# An antibody against a helix-and-loop patch of ClpS

The binder covers a patch of the ATP-dependent Clp protease adaptor ClpS from Bacteroidota, where a short loop meets a helical face of aromatic, aliphatic and acidic side chains. The binder is an antibody Fv, and each chain is numbered sequentially rather than by an antibody scheme.

Target, possibly one domain of the protein: MFIDQKTEGEVREEVISTTKDIKDLILFNDDVHTFDFVIKSLMRICSHSAEQAEQSAYIVHNNGKCTVKHGEVSKIKPMCKALTDQGLTAEVK

Starting design: VH: EVQLVESGGVLVKPGGSLKLSCAASGFTFSKYNMSWVRQTPEKRLEWVATILPDGSFTYYTDDVKGRFTVSRDNARNNLFLQMSHLRSEDTGIYYCSRSRKYWSMDFWGRGTTLTVSS VL: DIQMTQSPTSLSVSVGETVTITCRISENILDALAWYQQKEGKSPQLLVYAASKLADGVPSRFSGSGSGTQYSLKINSLQSEDFGNYYCQHTFTDPPTFGGGTKVEIK

The predicted pose of the binder on its target:
Amino acid sequence: MFIDQKTEGEVREEVISTTKDIKDLILFNDDVHTFDFVIKSLMRICSHSAEQAEQSAYIVHNNGKCTVKHGEVSKIKPMCKALTDQGLTAEVK
Amino acid sequence: EVQLVESGGVLVKPGGSLKLSCAASGFTFSKYNMSWVRQTPEKRLEWVATILPDGSFTYYTDDVKGRFTVSRDNARNNLFLQMSHLRSEDTGIYYCSRSRKYWSMDFWGRGTTLTVSS
Amino acid sequence: DIQMTQSPTSLSVSVGETVTITCRISENILDALAWYQQKEGKSPQLLVYAASKLADGVPSRFSGSGSGTQYSLKINSLQSEDFGNYYCQHTFTDPPTFGGGTKVEIK
Repeated sequence: MFIDQKTEGEVREEVISTTKDIKDLILFNDDVHTFDFVIKSLMRICSHSAEQAEQSAYIVHNNGKCTVKHGEVSKIKPMCKALTDQGLTAEVK
Repeated sequence: EVQLVESGGVLVKPGGSLKLSCAASGFTFSKYNMSWVRQTPEKRLEWVATILPDGSFTYYTDDVKGRFTVSRDNARNNLFLQMSHLRSEDTGIYYCSRSRKYWSMDFWGRGTTLTVSS
Repeated sequence: DIQMTQSPTSLSVSVGETVTITCRISENILDALAWYQQKEGKSPQLLVYAASKLADGVPSRFSGSGSGTQYSLKINSLQSEDFGNYYCQHTFTDPPTFGGGTKVEIK
């Protein structure tokens, strides 16, 4: 597929490169951490505003989970690891 | 069934030291936040300390910082409160509690009474 | 620290009456509020968590409500076993402080 087909190869490579790894970062409720801890973690790790972090924490505690970031897996995976390193429960889906 | 049994409360003079214990059974102790709460003679409830399931973080009310240390032994299902430099204001019933959803304390022990008096 | 104001300090009521206890908080705690009951000579017991969710085994005559900075515990058709002390607690951040308590007495 990617051998030197210049016209289609260039388009295919860019399309494949730009479309394949969009994922959601999902935070789950853990019953261990306070709202304030979750809010501060989301602001620091996921670049949430205070209002966005408050809303996300509320959703997590009431609904069990919340999507807290959407984007390329290369950007989402480090955020997921940073959240789990803080003891929070998160997944990339 | 969940059981929390505190022990070690006695009469101690001001400035003294004491270690409280809480024996836990009927649940997976290592999966829960555990807390100490005291009740004053006036019936006020005061949160004292919380320790996370793996012991990675401890939290204290300002009054007791530097004087009290909460710890846990997950292998033996024990929670501890090491107290030093005791004051008359530390007098009360000390409860061990299990924290769960939203740090709410869904089970409390019977309490152990500490009296700090000359 | 978050300030907790619980009212009233005490109530005298008859069996069958409806009781409301209020907890006011100095800042928004995002429903991170619990209610406890303590009967004479006993340890506290959880009634309500997350402002409105009943703990397991709590009779449906108990209910929690409110949001933001003001929350209430309601006891519909109070029973003789319901007298004692009631406490609110925020659990938003450390320190998770308690309200001053409300004594509910049988008239």

Every structure here is computed, and every verdict on binding is inferred from those structures, not measured.

Binder residues are marked heavy or light. The target's loop, D31 to T34, initially meets heavy N33, L52, P53 and W103. Its helical face, including F35, D36, I39, E54, Y58 and H61, meets heavy Y102 and the light chain's CDR-L1 and CDR-L3. Each variant is built on, and compared with, the best so far, called the working design.

## Around the target's V32 and T34

What does light D94E, in CDR-L3, do?

Prediction: The ranking holds level, and the working design stays. Aspartate has no steady contact, and the longer glutamate only grazes the target's T34.

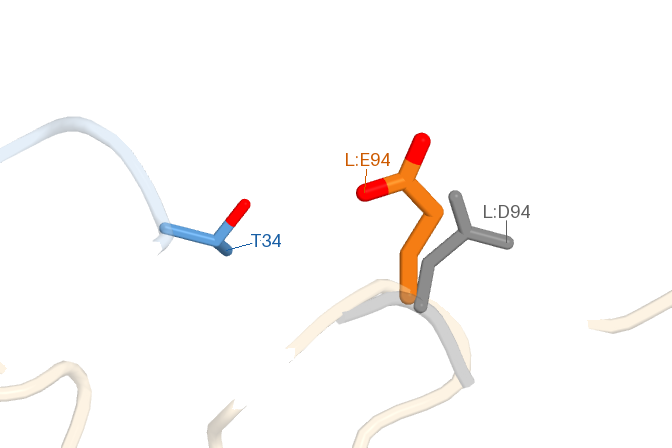
Light D94E beside target T34, with the old side chain gray, the new one orange and target residues blue. In every panel, a dashed line is a polar contact in that particular model; the text follows the consensus of the predictions, so the two can differ.

How does heavy L52N, in CDR-H2, fare?

Prediction: It is far less likely to bind, by the model, and is dropped. Leucine rests against the target's V32, whereas with asparagine no reliable pose emerges. A small polar amide probably makes a poor cover for valine's nonpolar surface.

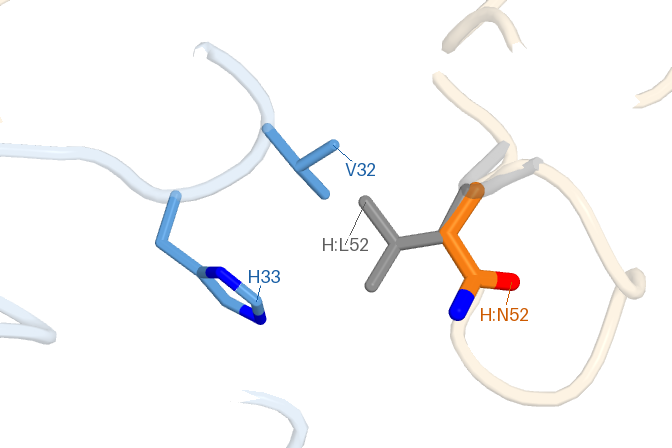
Heavy L52N near target V32 and H33, overlaid on the earlier design's pose.

What about heavy L52Y, heavy Y102K and light D94E together?

Prediction: The rank is about the same, so none is kept. Heavy Y52 extends leucine's contact with target V32 to H33. In CDR-H3, heavy K102 still lies against target F35 and H61, but trades a hydrogen bond to the H61 backbone for bonds to N29 and the D30 backbone. Light E94 finds no steady partner, and light D31 loses target Y58. Gains and losses may cancel.

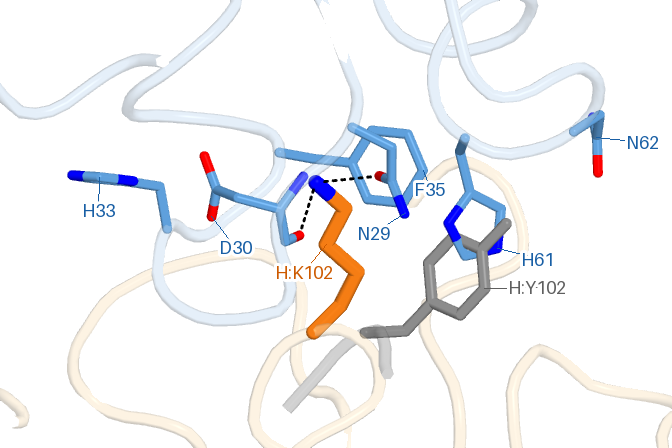
Heavy Y102K among target N29, D30, F35 and H61.

And heavy L52Y with light D94E and light P95L?

Prediction: This variant ranks higher and becomes the working design. Heavy Y52 again spans target V32 and H33. Light E94 now hydrogen-bonds to target T34 and touches F37, despite the like charge of D36 nearby. Heavy Y102 gains a bond to target N62, while light F92 and T93 lose bonds to F35 and D36. Light 95 has no steady contact as either residue, though removing proline might let CDR-L3 settle differently. No single mutation can take the credit.

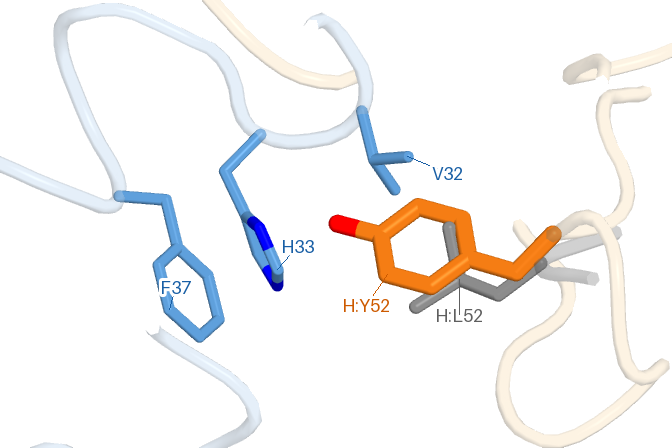
Heavy L52Y with target V32, H33 and F37.

## The target's F35 and its neighbours

What follows from heavy R100I, heavy W103F and light A32H?

Prediction: Binding becomes less likely, by the model, and the set is discarded. Heavy 100 skims target D31 either way. Heavy F103 lies along target D31 to T34, but lacks the ring NH with which tryptophan bonds to the V32 backbone. Light H32 meets target F35 as alanine does, while heavy Y102 loses it. The missing bond or crowding at F35 could be responsible.

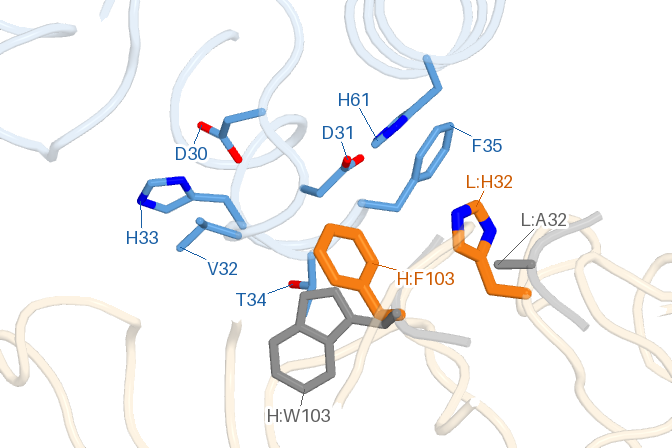
Heavy W103F and light A32H by target V32, T34 and F35.

How do heavy P53F and light L30R compare?

Prediction: The pair ranks far lower and is not kept. Heavy P53 sits against target V32, and light L30 against F35 and E54, but the variant has no dependable pose. Losing proline may reshape CDR-H2, or arginine may suit F35 poorly despite the acid nearby.

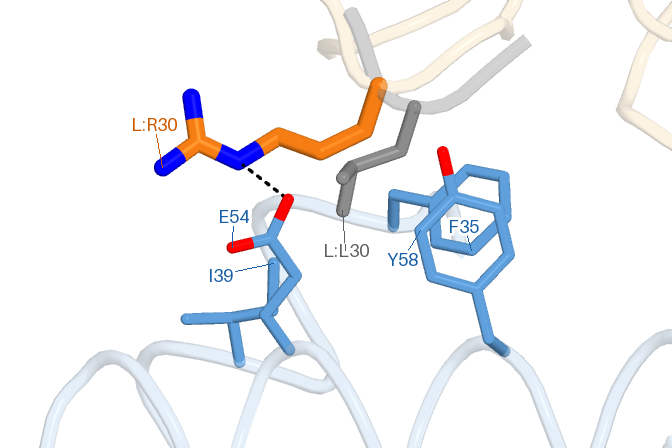
Light L30R near target F35, I39, E54 and Y58.

What does heavy Y102K do alone?

Prediction: It ties with the working design, which keeps tyrosine. Hydrogen bonds to target N62 and the H61 backbone give way to bonds with N29 and the D30 and H33 backbones. Contact with F35 and H61 persists, suggesting that lysine's hydrocarbon stem can stand in for the ring.

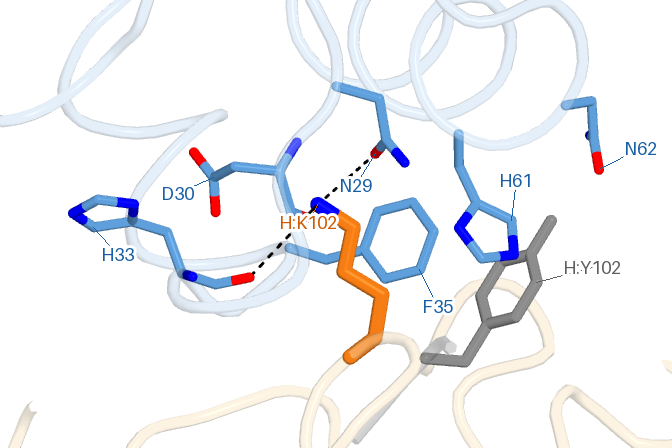
Heavy Y102K with target N29, D30, H33, F35 and H61.

## The rim of the interface

What comes of heavy F57S, in CDR-H2?

Prediction: The model finds it more likely to bind, and S57 is carried forward. Neither the large ring nor the small hydroxyl steadily touches the target, so contacts do not explain the gain.

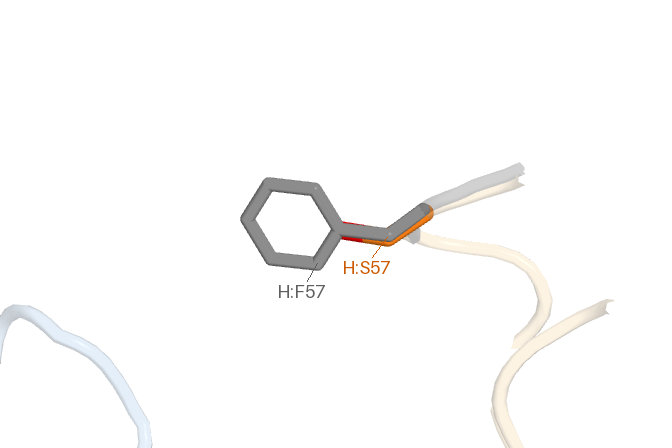
Heavy F57S, with no target residue close enough to draw.

What if light E94D restores the aspartate?

Prediction: The rank hardly moves, and glutamate stays. The shorter acid gives up the bond to target T34 and only brushes T34 and F37. Elsewhere, heavy W103 gains a bond to the target's H33 backbone, and light D31 loses Y58. Glutamate's bond appears dispensable here.

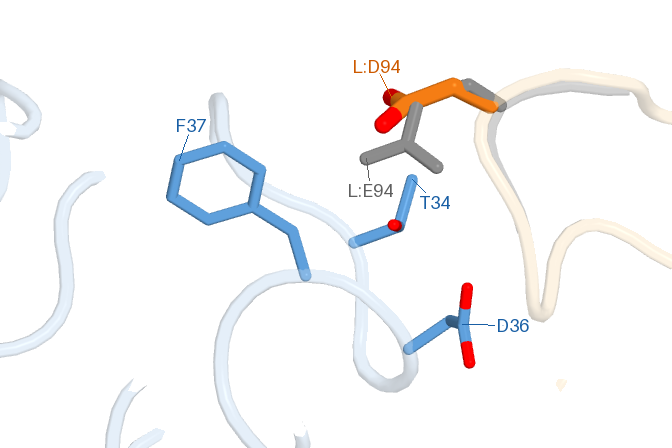
Light E94D beside target T34, D36 and F37.

Where do heavy Y52N, light L30A and light T91I land?

Prediction: They rank far lower and are dropped. No trustworthy pose remains. Heavy Y52 normally covers target V32 and H33, light L30 meets F35 and E54, and light T91 grazes T34. Asparagine at heavy 52 is a suspect, given its earlier result alone, but shortening light L30 may also hurt.

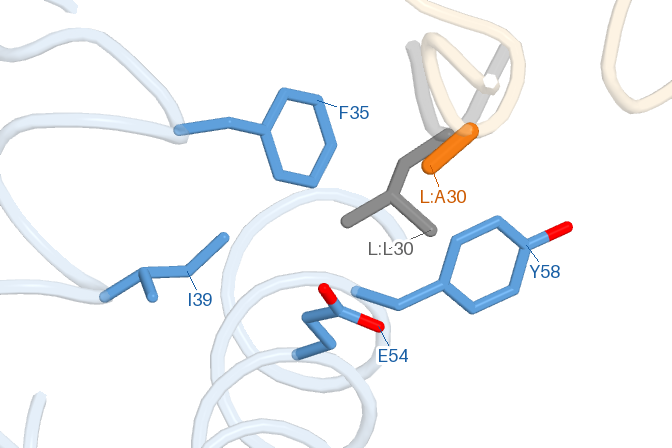
Light L30A near target F35 and E54, overlaid on the earlier design's pose.

What is the effect of light D31Q, in CDR-L1?

Prediction: It ranks higher and joins the working design. Aspartate touches and hydrogen-bonds to target Y58, while glutamine holds no steady contact. Heavy Y102 also loses its bond to the target's H61 backbone, and light L30 leaves F35. These losses do not explain the gain, though removing a negative charge may help against an acidic patch.

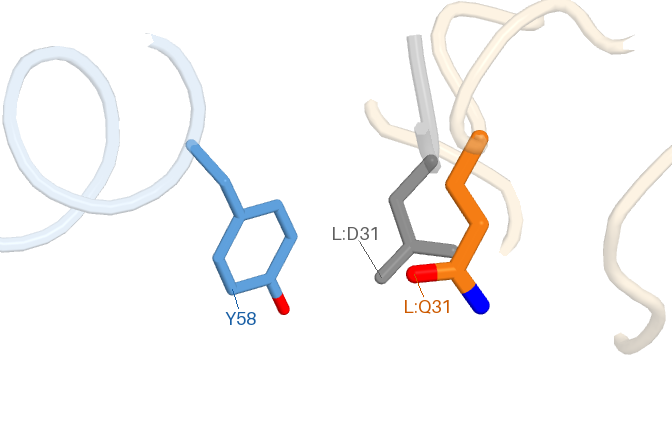
Light D31Q beside target Y58.

How does heavy R100Y, in CDR-H3, rank?

Prediction: It comes out about even, so arginine remains. Both residues merely skim target D31, suggesting that the positive charge contributes little.

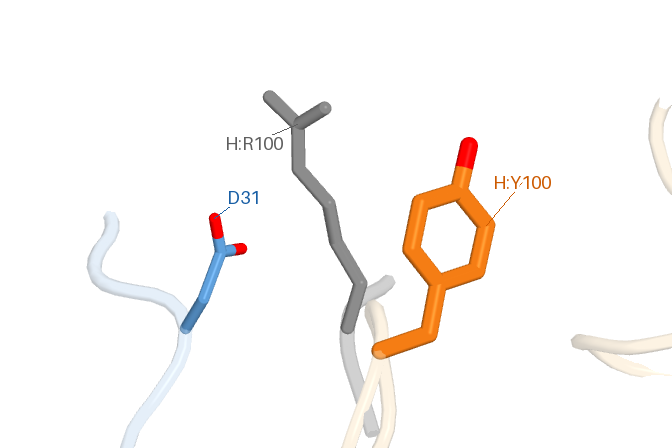
Heavy R100Y beside target D31.

## The target's helical face

What happens with light L30F?

Prediction: It is less likely to bind, by the model, and leucine stays. Leucine here touches only target E54. The ring reaches F35 too, but light A32 loses its hold there, so the extra bulk may simply displace a neighbour.

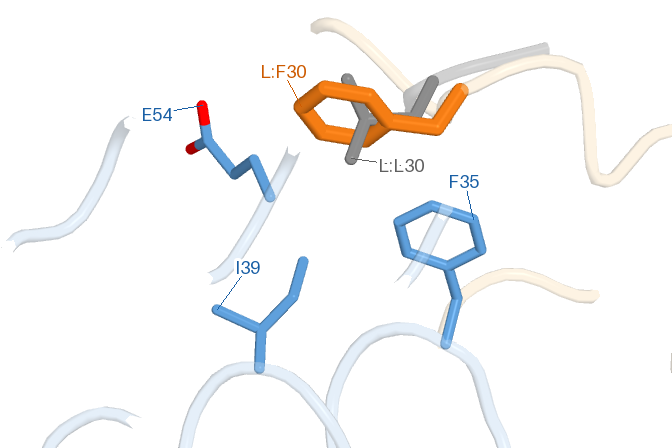
Light L30F with target F35, I39 and E54.

What do heavy S99L and heavy Y102M bring?

Prediction: The pair ranks higher, and both enter the working design. Heavy 99 has no steady target contact before or after. Methionine keeps tyrosine's contact with target F35 and H61 without the bond to N62, and light L30 regains F35. A flexible nonpolar chain may fit these rings well, or leucine may support CDR-H3; the effects are not separated.

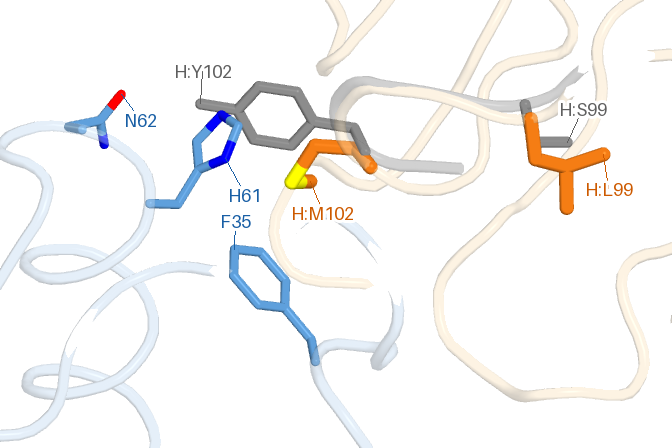
Heavy Y102M and S99L near target F35, H61 and N62.

How about light Q31L, T91Q and E94A?

Prediction: The trio is far less likely to bind, by the model, and is set aside. Light L31 settles against target Y58, which glutamine only grazes, and light 91 brushes target T34 either way. Light A94 cannot bond to T34, and light F92 loses its backbone bond to that residue. Since E94D also gives up the side-chain bond and ranks level, a wider disturbance of CDR-L3 seems plausible.

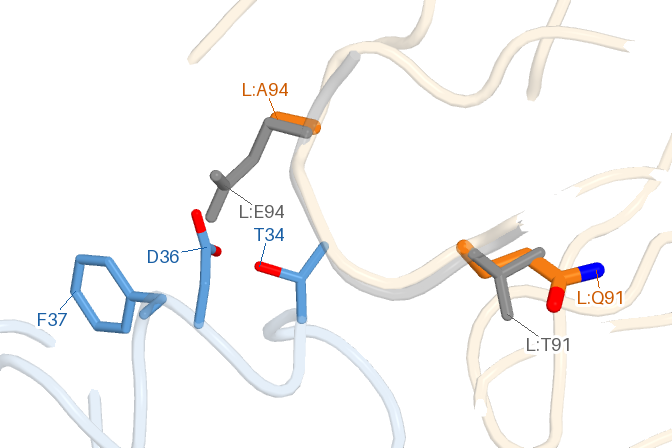
Light E94A and T91Q by target T34, D36 and F37.

What does light A32F do in CDR-L1?

Prediction: The rank falls sharply, and alanine is retained. Phenylalanine presses against target F35, which alanine now only skims, but heavy M102 loses F35 and light F92 loses its backbone bond to target T34. The ring probably wedges into space its neighbours need, in keeping with the A32H combination.

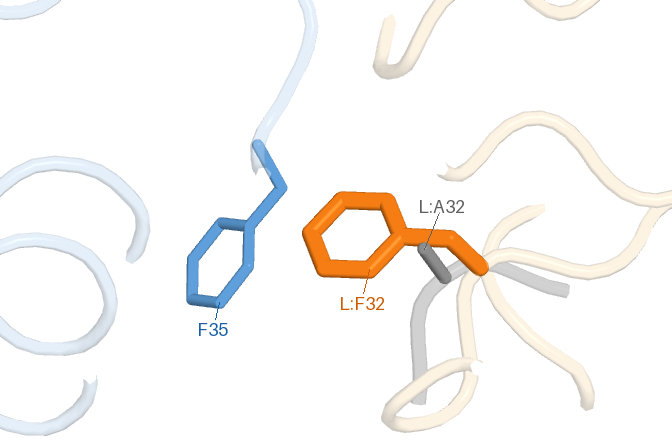
Light A32F beside target F35.

How do heavy Y52F, light A50P and light F92V fare?

Prediction: They rank far lower, leaving the working design unchanged. Heavy F52 preserves contact with target V32 and H33. In CDR-L2, light P50 leans on target H61, which alanine only brushes. Light V92 keeps target F35 and the backbone bond with D36, but loses the packing against D36 and I39 and the bond to T34. That shorter reach is a plausible cause, though it is not tested alone.

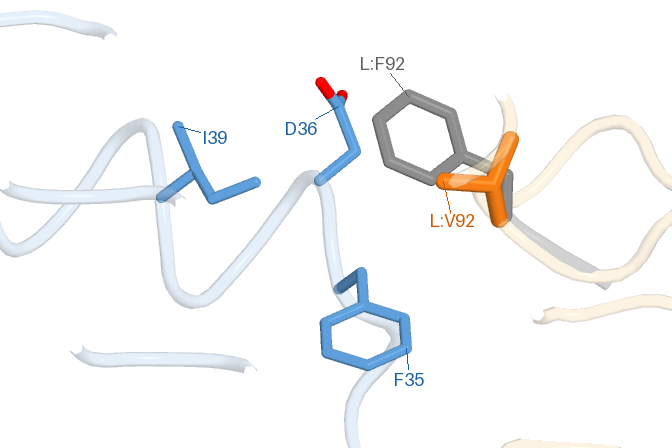
Light F92V with target F35, D36 and I39.

## The whole interface

The best design carries heavy L52Y, F57S, S99L and Y102M with light D31Q, D94E and P95L. It ranks far higher than the start, and its predicted interface is confident.

Final design: VH: EVQLVESGGVLVKPGGSLKLSCAASGFTFSKYNMSWVRQTPEKRLEWVATIYPDGSSTYYTDDVKGRFTVSRDNARNNLFLQMSHLRSEDTGIYYCSRLRKMWSMDFWGRGTTLTVSS VL: DIQMTQSPTSLSVSVGETVTITCRISENILQALAWYQQKEGKSPQLLVYAASKLADGVPSRFSGSGSGTQYSLKINSLQSEDFGNYYCQHTFTELPTFGGGTKVEIK

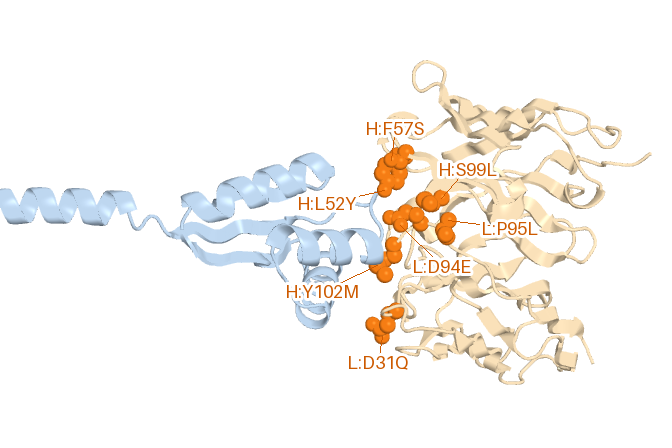
The final complex, target pale blue and binder pale orange, with side chains that differ from the start as orange spheres.

At the target's loop, the predictions favor enclosing V32 with heavy P53 and a large, mostly nonpolar residue at heavy 52, while heavy N33 and W103 hydrogen-bond to its backbone. Asparagine at heavy 52 is best avoided.

On the helical face, they favor sharing target F35 among light L30, light F92 and a long side chain at heavy 102 that also reaches H61, such as methionine. Light F92 additionally covers target I39 and bonds through its backbone to T34 and D36. At the rim, light K53 bonds to target N62, either acid serves at light 94, and the models prefer glutamine to aspartate at light 31 and serine to phenylalanine at heavy 57. They disfavor rings at light 30 and 32, where added contact with F35 comes at a neighbour's expense.